# An antibody Fv against an Actinomycetes VOC family protein

## The starting design and how it sat

The target was a VOC family protein from Actinomycetes, and the binder was an antibody Fv of 236 residues. All structures and outcomes here were computed, and none was measured.

Target sequence: MLCRDEGEIDAYWANLSHVPDSEQCGWCKDRFGISWQIIPENMADLTRRPEQIGVMMGQKKIVIEELENA

Starting design: VH: QVQLVQSGAEVKKPGASVKVSCKASGYTFTSYIINWVRQATGQGLEWMGGMIPVFDTPGYAQKFQGRVTMTTNTAISTAYMELSSLRSEDTAVYYCVRGPFGGDDVERFGALDPWGQGTLVTVSS VL: QSVLTQPPSASGTPGQRVTISCSGSSSNIGRNPVSWYQQLPGTAPKLLIYSNNKRPSGVPDRFSGSKSGTSASLAIGGLQSEDEADYYCAAFGDYPSEMRVFGGGTRLTVL

A model of the two together, with the target as the first chain:
Amino acid sequence: MLCRDEGEIDAYWANLSHVPDSEQCGWCKDRFGISWQIIPENMADLTRRPEQIGVMMGQKKIVIEELENA
Amino acid sequence: QVQLVQSGAEVKKPGASVKVSCKASGYTFTSYIINWVRQATGQGLEWMGGMIPVFDTPGYAQKFQGRVTMTTNTAISTAYMELSSLRSEDTAVYYCVRGPFGGDDVERFGALDPWGQGTLVTVSS
Amino acid sequence: QSVLTQPPSASGTPGQRVTISCSGSSSNIGRNPVSWYQQLPGTAPKLLIYSNNKRPSGVPDRFSGSKSGTSASLAIGGLQSEDEADYYCAAFGDYPSEMRVFGGGTRLTVL
Repeated sequence: MLCRDEGEIDAYWANLSHVPDSEQCGWCKDRFGISWQIIPENMADLTRRPEQIGVMMGQKKIVIEELENA
Repeated sequence: QVQLVQSGAEVKKPGASVKVSCKASGYTFTSYIINWVRQATGQGLEWMGGMIPVFDTPGYAQKFQGRVTMTTNTAISTAYMELSSLRSEDTAVYYCVRGPFGGDDVERFGALDPWGQGTLVTVSS
Repeated sequence: QSVLTQPPSASGTPGQRVTISCSGSSSNIGRNPVSWYQQLPGTAPKLLIYSNNKRPSGVPDRFSGSKSGTSASLAIGGLQSEDEADYYCAAFGDYPSEMRVFGGGTRLTVL
């Protein structure tokens, strides 16, 4: 799932994420057991530096601003 | 079967560097995080950093930032950890360990399995 | 100092039930799943519990885990001499200081 902005991320996440303990780095699991990755279209630009990877590794849902400010 | 096999023990002098290898087999290497954890003799476990091979950019524990470099060679399913400016307190067993990143194993989030056999690095003058 | 606090030791006799606590905070255990590791003398750690209370294949059902608030617990029922080992809890926490954190470990002695 490639999203244009945080609003789309929030919408897909709210609809799809059903298993809290399966949330990692934009990944979630729906009520049917299917895994989804919900990430921004520019994820490659947001994960170029080790500090950004470090922030992402601690995220469940991707929060774009946290990666930008890393 | 999923396996991580590490390079052999090393003896180093203070100020040197060490590079430990970790060869993975039995799973899709680029779909999982490779973590590095160390354990000084008689001490607990300490996470050093981790790498999702497809990103080719590691995340480091704050304590090791500036001294550690983690890389991969995806063609041979091998991860590397290099620690520079070694001191006697860096004497430890160094483990590589697989962690989930998503897909079929996302429900195992935070789990570390399997572990490599460990590589003893001794730093002595 | 480990971020997650475990008692440094625990003990029991064969057949008893022993619990090992793991205390954290809202930034780690409070919002992330806990895993537990068994380390037998001279060996690499082995995954014992994941996702707070789930056992991987091959781990006996006398091992169980639980989580409440910012704390977790490992219980070992029907204690056996081969359970004598070091036990570590682990969880994710917040960047930069708590990305992956372990407890300080608990040495379990079987008397």

Binder residues are marked HC for the heavy chain and LC for the light chain. Numbering runs sequentially along each chain and follows no antibody scheme.

The Fv lay across a target helix, spanning Pro50 to Gly58, and a neighbouring patch of strand and loop. On the helix side, HC Ile33 met target Met57, and HC Phe55 covered target Ile53 and Met56. HC Thr57 and HC Tyr60 gathered around target Pro50, while LC Tyr95 and LC Met99 lay over target Gly54.

CDR-H3 occupied the other patch, making backbone hydrogen bonds to target Gln24, Trp27 and Ser35. LC Asn52 added a hydrogen bond to target Asp21, and LC Arg31 made a backbone hydrogen bond with target Lys60.

Each variant was made from the running best and compared with it.

## Around the target helix

Mutating HC threonine 57 to glutamine gave a binder predicted to bind far worse than the starting design. Threonine had nestled against target Arg49, Pro50 and Ile53, where a loop enters the helix. The variant could not be placed reliably, so its contacts were unknown. A longer, more flexible amide may have fitted this corner poorly.

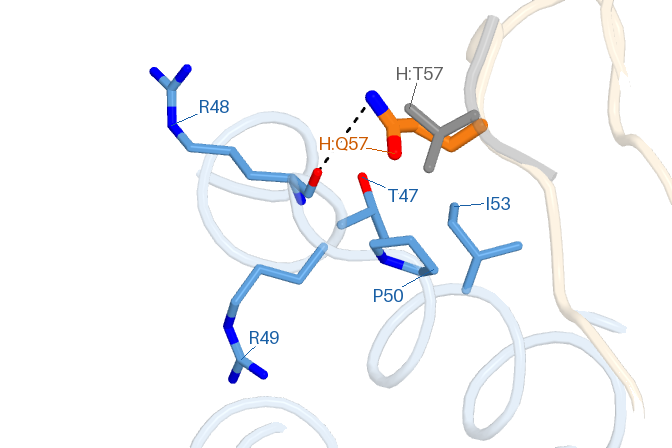
HC threonine 57 to glutamine near target Arg49, Pro50 and Ile53, with the old side chain gray, the new one orange and target residues blue. In every panel, a dashed line is a polar contact in that particular model; a bond that most other predictions lack is treated as absent in the text.

Changing HC isoleucine 33 to threonine and HC phenylalanine 101 to leucine was predicted to strongly disfavor complex formation. Isoleucine had contacted target Met57, while phenylalanine had rested against target Cys25 and Trp27 and made a backbone hydrogen bond to the latter. No dependable pose emerged. Both mutations reduced nonpolar surface, and either could have caused the loss.

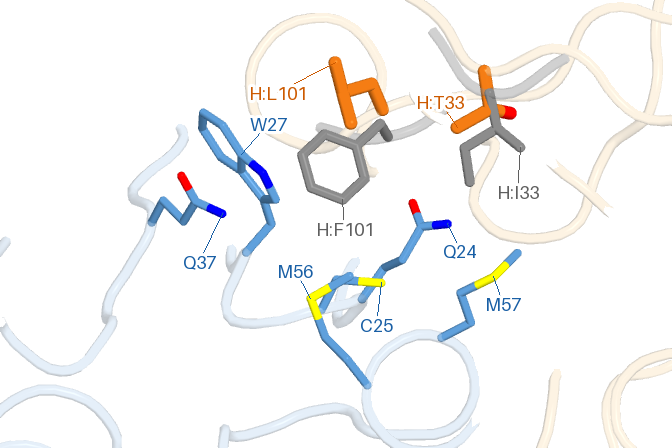
HC isoleucine 33 to threonine and HC phenylalanine 101 to leucine, laid onto the earlier pose beside target Cys25, Trp27 and Met57.

Taken alone, LC methionine 99 to aspartate was expected to leave the Fv far less tightly bound than the running best. Methionine had covered target Gly54, and the new complex was too uncertain to read. A carboxylate would probably have been costly to bury against this largely nonpolar stretch of helix.

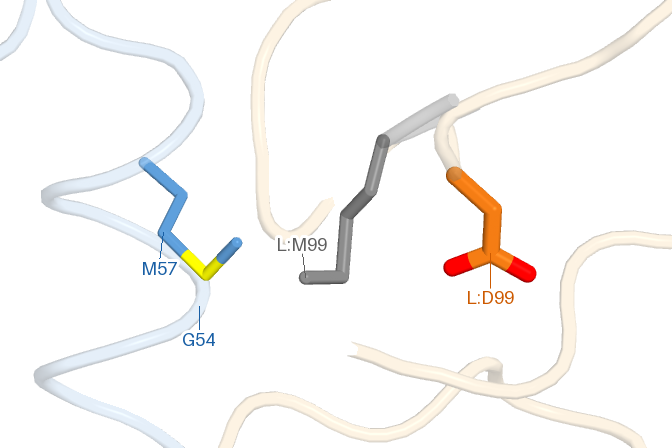
LC methionine 99 to aspartate, laid onto the earlier pose beside target Gly54 and Met57.

Predicted affinity after mutating HC isoleucine 52 to methionine stood far below that of the running best. Isoleucine had only grazed target Met56, and the variant had no trustworthy placement. So slight a contact did not explain the result, though the branched side chain may have supported the shape of CDR-H2.

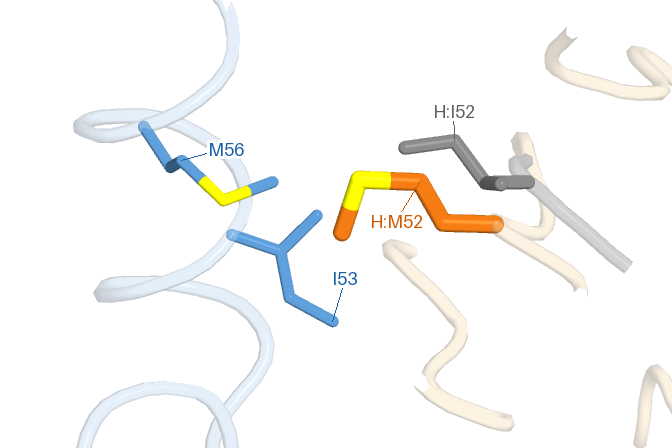
HC isoleucine 52 to methionine beside target Ile53 and Met56.

For the variant combining HC threonine 57 to valine with HC valine 106 to glycine, the modelled interface bound far worse. The threonine had contacted target Arg49, Pro50 and Ile53, and the original valine had touched target Ser22 and Lys29. No reliable structure resulted. One mutation replaced a hydroxyl with a methyl and the other removed a side chain, and their effects could not be separated.

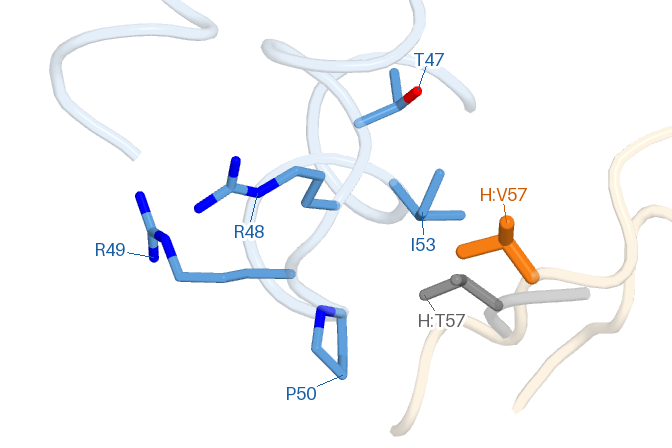
HC threonine 57 to valine beside target Arg49, Pro50 and Ile53.

## CDR-H3 and the target strands

With HC glycine 102 to serine and LC arginine 31 to asparagine in place, the Fv was predicted to bind much worse. Glycine had lightly touched target Trp27, and arginine had made the backbone hydrogen bond with target Lys60. The variant's position was unresolved. Serine might have crowded the loop or restricted its backbone, but the light-chain mutation could equally have been responsible.

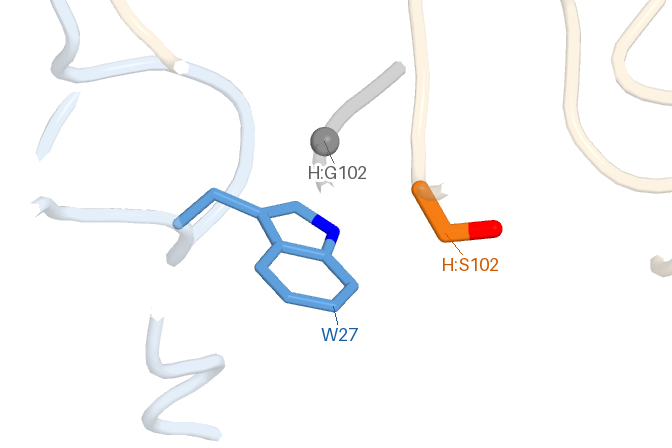
HC glycine 102 to serine, laid onto the earlier pose beside target Trp27.

Mutating HC valine 106 to threonine was predicted to favor complex formation, and this variant became the running best. Valine had leaned on target Ser22 and Lys29. Threonine kept the Ser22 contact, traded Lys29 for target Trp27 and formed a hydrogen bond to target Ser35. Nearby, HC Phe109 gained contact with target Glu23. Threonine has nearly the shape of valine but carries a hydroxyl, which probably suited a site flanked by serines.

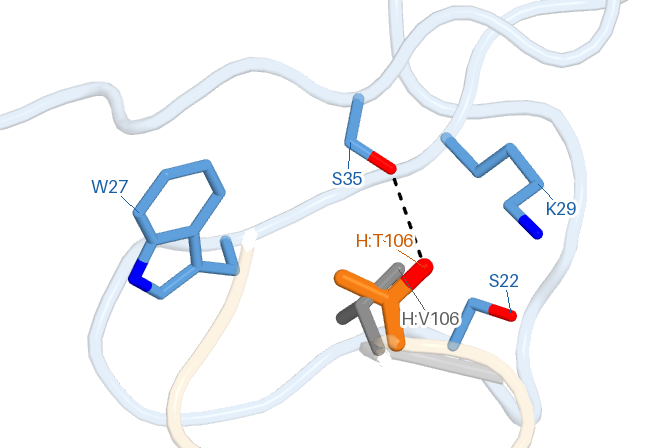
HC valine 106 to threonine among target Ser22, Trp27, Lys29 and Ser35.

## The light-chain loops and CDR-H2 along the helix

The variant with LC glycine 93 to alanine and LC tyrosine 95 to glutamine was expected to bind far less tightly than the running best. Glycine had just reached target Gly58, while the tyrosine had spread across target Glu51, Gly54 and Val55. No credible pose was found. Crowding by the new methyl and loss of the flat ring were both possible causes.

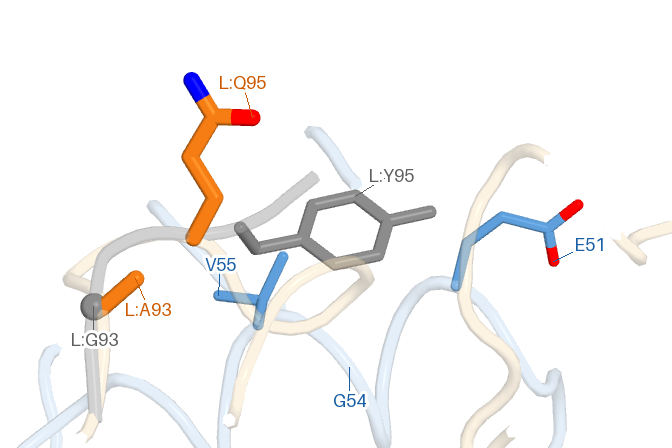
LC glycine 93 to alanine and LC tyrosine 95 to glutamine, laid onto the earlier pose beside target Glu51, Gly54 and Val55.

Computed affinity after LC phenylalanine 92 to alanine and LC methionine 99 to threonine stood far above that of the running best, and both mutations were carried forward. Phenylalanine had touched target Gln24, whereas alanine made no consistent contact. Methionine had reached target Gly54 and Met57, and threonine kept only Met57.

Elsewhere, HC Trp47 came against target Met57 and LC Arg100 gained a hydrogen bond to that residue's backbone, while LC Tyr95 lost target Glu51. The smaller side chains may have let both chains close around the target methionine, although neither mutation could be credited alone.

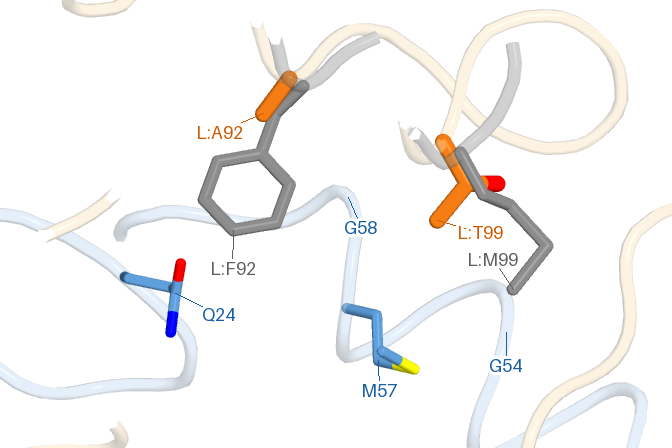
LC phenylalanine 92 to alanine and LC methionine 99 to threonine near target Gln24, Gly54 and Met57.

For the HC glycine 59 to leucine variant, the interface was predicted to bind far worse. Glycine had skimmed target Pro50, Ile53, Gly54 and Met57, while leucine pressed on Gly54. HC Phe101 gained target Met56 and LC Tyr95 regained target Glu51. However, HC Trp47, HC Thr57 and HC Tyr60 lost target Met57, Arg49 and Pro50, respectively. The added bulk appeared to hold the helix away from this part of the heavy chain.

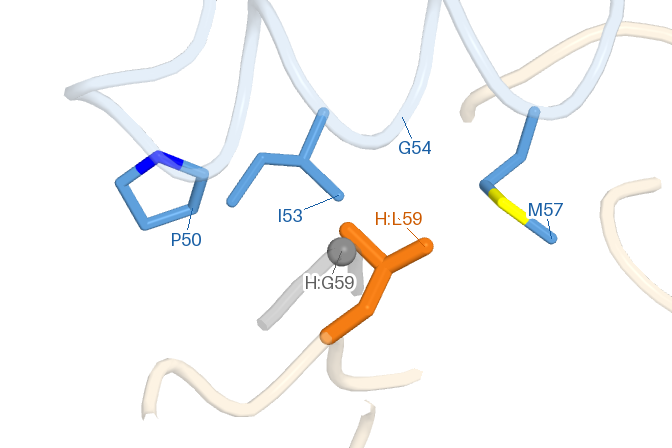
HC glycine 59 to leucine beside target Pro50, Ile53, Gly54 and Met57.

With LC arginine 31 changed to leucine, the Fv was predicted to bind much worse. Arginine had made a backbone hydrogen bond with target Lys60, and the variant could not be positioned with confidence. That bond alone did not explain a side-chain preference, but leucine may have been ill suited to a polar edge of the interface.

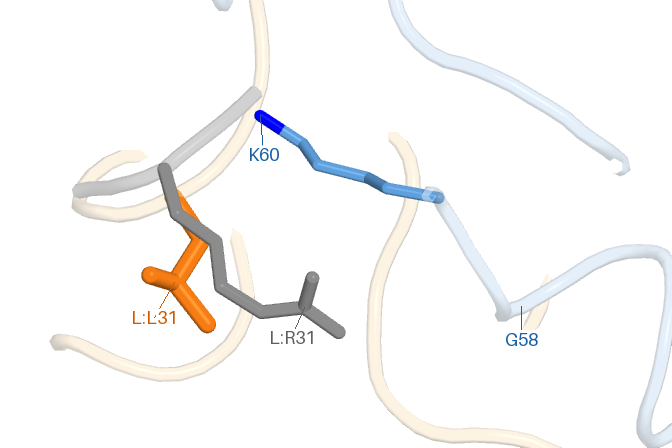
LC arginine 31 to leucine, laid onto the earlier pose beside target Gly58 and Lys60.

Together, HC threonine 57 to tryptophan and LC arginine 100 to threonine were computed to strongly disfavor complex formation. The original threonine had fitted against target Arg49, Pro50 and Ile53. Arginine had lain against target Met57 and hydrogen-bonded to both its backbone and target Gln24, linking the two patches. No dependable pose remained. The large indole may have crowded its site, and the short threonine probably could not span the same gap as arginine.

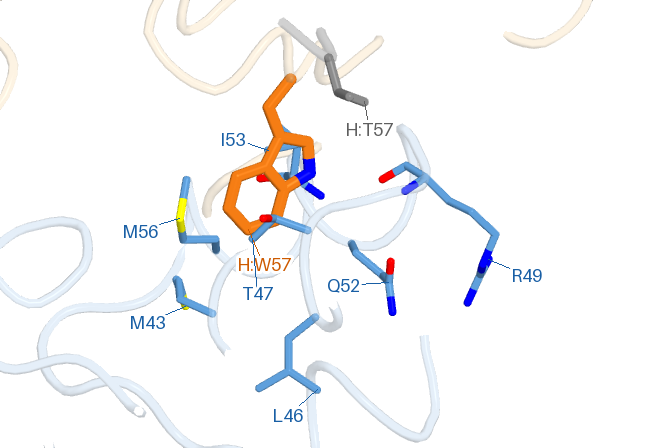
HC threonine 57 to tryptophan, laid onto the earlier pose near target Thr47, Arg49 and Ile53.

The variant pairing HC glycine 59 to leucine with LC tyrosine 95 to arginine was expected to bind far less tightly than the running best. The pose shifted, with leucine bearing on target Pro50, Ile53 and Gly54, which glycine had only brushed. Tyrosine had covered target Gly54 and Val55, but arginine found no lasting partner.

HC Ile52 gained target Met57, and HC Phe101 gained target Met56 and Met57. The same heavy-chain contacts were lost as with leucine alone, which suggested that leucine again contributed and left the arginine's share unclear.

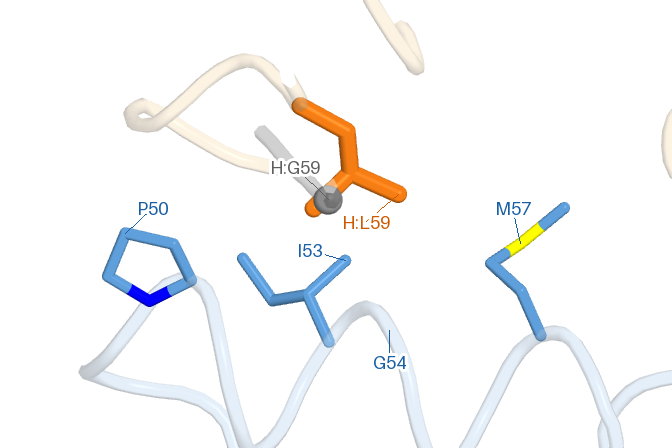
HC glycine 59 to leucine with target Pro50, Ile53, Gly54 and Met57.

## The target loops and the flanks of the helix

Predicted affinity after mutating LC asparagine 32 to glycine fell far below that of the running best. Asparagine had made only glancing contact with target Asp21 and Lys60, and the variant's placement was uncertain. The contacts did not account for the drop, though glycine may have loosened CDR-L1.

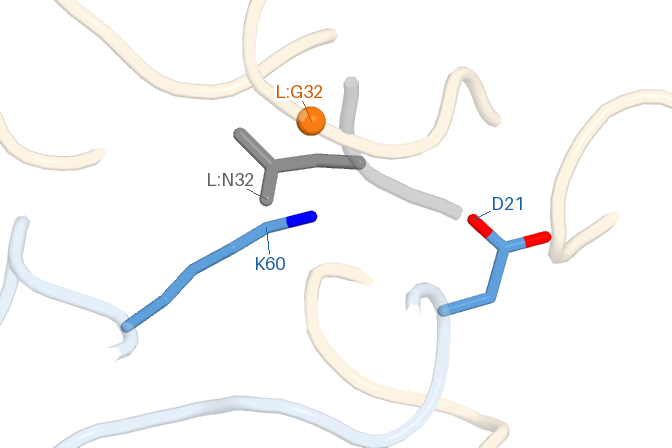
LC asparagine 32 to glycine near target Asp21 and Lys60.

For the variant with HC threonine 106 to glycine and LC tyrosine 95 to phenylalanine, the modelled interface bound far worse. Glycine gave up the threonine's hydrogen bonds to target Ser22 and Ser35 and its packing against target Ser22 and Trp27. HC Phe109 also lost target Glu23 and Trp27. The new phenylalanine still covered target Gly54 and Val55 and added Glu51. This pointed toward the glycine as the cause, though neither mutation was tested alone.

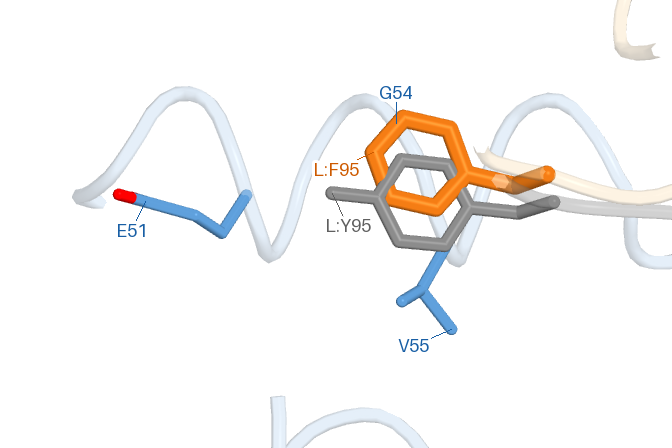
LC tyrosine 95 to phenylalanine beside target Glu51, Gly54 and Val55.

With HC glutamate 107 changed to leucine, the Fv was predicted to bind much worse. Glutamate had formed a salt bridge with target Lys29, whereas leucine merely brushed target Asp21 and Ser22. HC Thr106 also lost its backbone hydrogen bond to target Ser22. The charge pair probably helped hold this part of CDR-H3 in place, a role that a hydrocarbon could not fill.

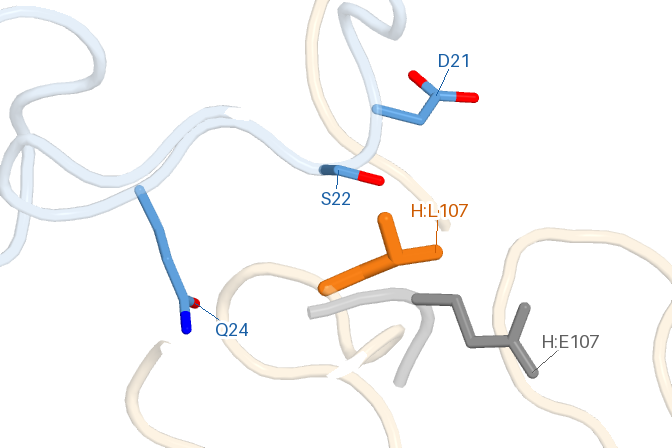
HC glutamate 107 to leucine near target Asp21, Ser22 and Gln24, with the old binder laid onto the new pose.

Mutating LC proline 33 to tyrosine was predicted to disfavor complex formation. Proline had rested on target Asp21. Tyrosine kept that contact and added packing and a hydrogen bond with target Ser22, while LC Asn32 gained a backbone hydrogen bond to target Asp21.

In exchange, LC Asn52 lost its hydrogen bond to target Asp21, LC Arg100 lost its bond to the target Met57 backbone, and HC Thr106 no longer packed against target Ser22. LC Arg31 also came against target Lys60, bringing positive charges together. These disturbances apparently outweighed the local gains.

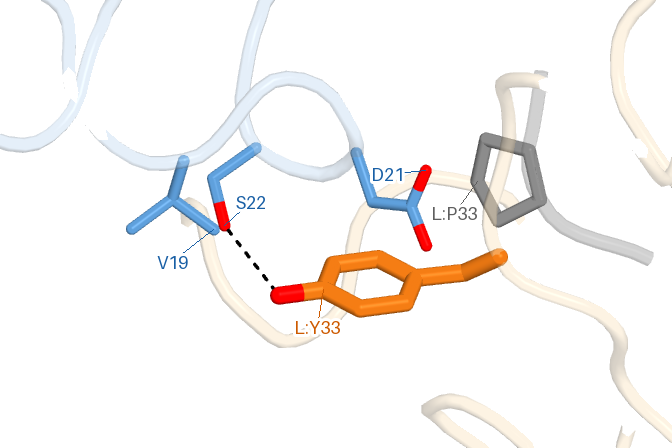
LC proline 33 to tyrosine beside target Val19, Asp21 and Ser22.

Taken alone, HC threonine 57 to asparagine was expected to make binding far weaker than in the running best. Asparagine hydrogen-bonded to the backbone of target Thr47 and Arg48 and still touched target Ile53, but it lost the threonine's contacts with target Arg49 and Pro50. Together with the glutamine result, this suggested that a compact, branched shape mattered more here than extra hydrogen bonds.

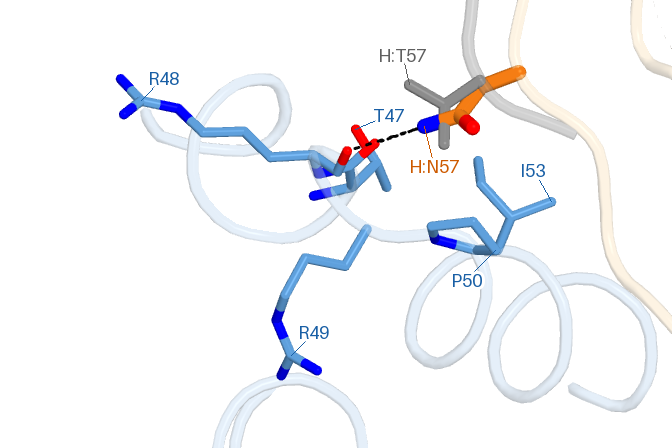
HC threonine 57 to asparagine among target Thr47, Arg48, Arg49, Pro50 and Ile53.

## The whole interface

The best design overall carried HC valine 106 to threonine, LC phenylalanine 92 to alanine and LC methionine 99 to threonine. It was predicted to bind far better than the starting design, and its interface was modelled with confidence.

Final design: VH: QVQLVQSGAEVKKPGASVKVSCKASGYTFTSYIINWVRQATGQGLEWMGGMIPVFDTPGYAQKFQGRVTMTTNTAISTAYMELSSLRSEDTAVYYCVRGPFGGDDTERFGALDPWGQGTLVTVSS VL: QSVLTQPPSASGTPGQRVTISCSGSSSNIGRNPVSWYQQLPGTAPKLLIYSNNKRPSGVPDRFSGSKSGTSASLAIGGLQSEDEADYYCAAAGDYPSETRVFGGGTRLTVL

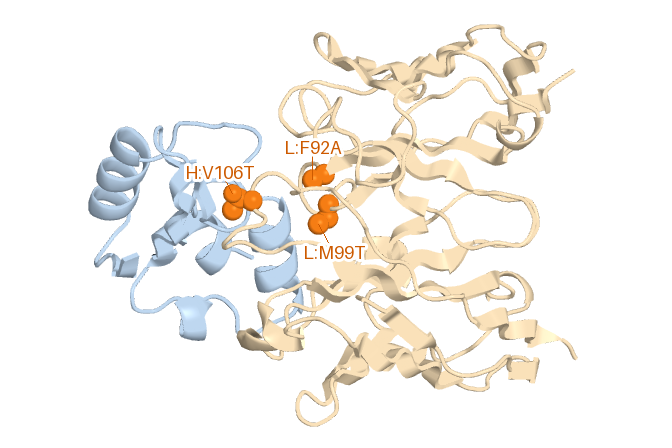
The whole final complex, with the target pale blue, the binder pale orange and the side chains that differ from the start as orange spheres.

Along the helix, the predictions favored a close, largely nonpolar fit. HC Trp47, LC Thr99 and LC Arg100 surrounded target Met57, with the long arginine also bonding to target Gln24. The aromatic HC Phe55, HC Tyr60 and LC Tyr95 covered the helix, and small residues appeared to let it approach: threonine at HC 57, glycine at HC 59, and alanine at LC 92 paired with threonine at LC 99.

At the strands and adjoining loop, the favored design placed the rings of HC Phe101 and HC Phe109 against target Trp27 and kept backbone hydrogen bonds from HC Phe101 and HC Gly103. The predictions preferred a small hydroxyl side chain at HC 106 for target Ser35 and an acidic one at HC 107 for target Lys29.

They disfavored bulk at HC 59 or LC 33, amides at HC 57, aspartate at LC 99 and leucine in place of the charged HC Glu107 or LC Arg31. They also favored keeping HC Ile52 and LC Asn32, despite their slight contacts, and avoiding mutations that won a local hydrogen bond by disrupting the fit around it.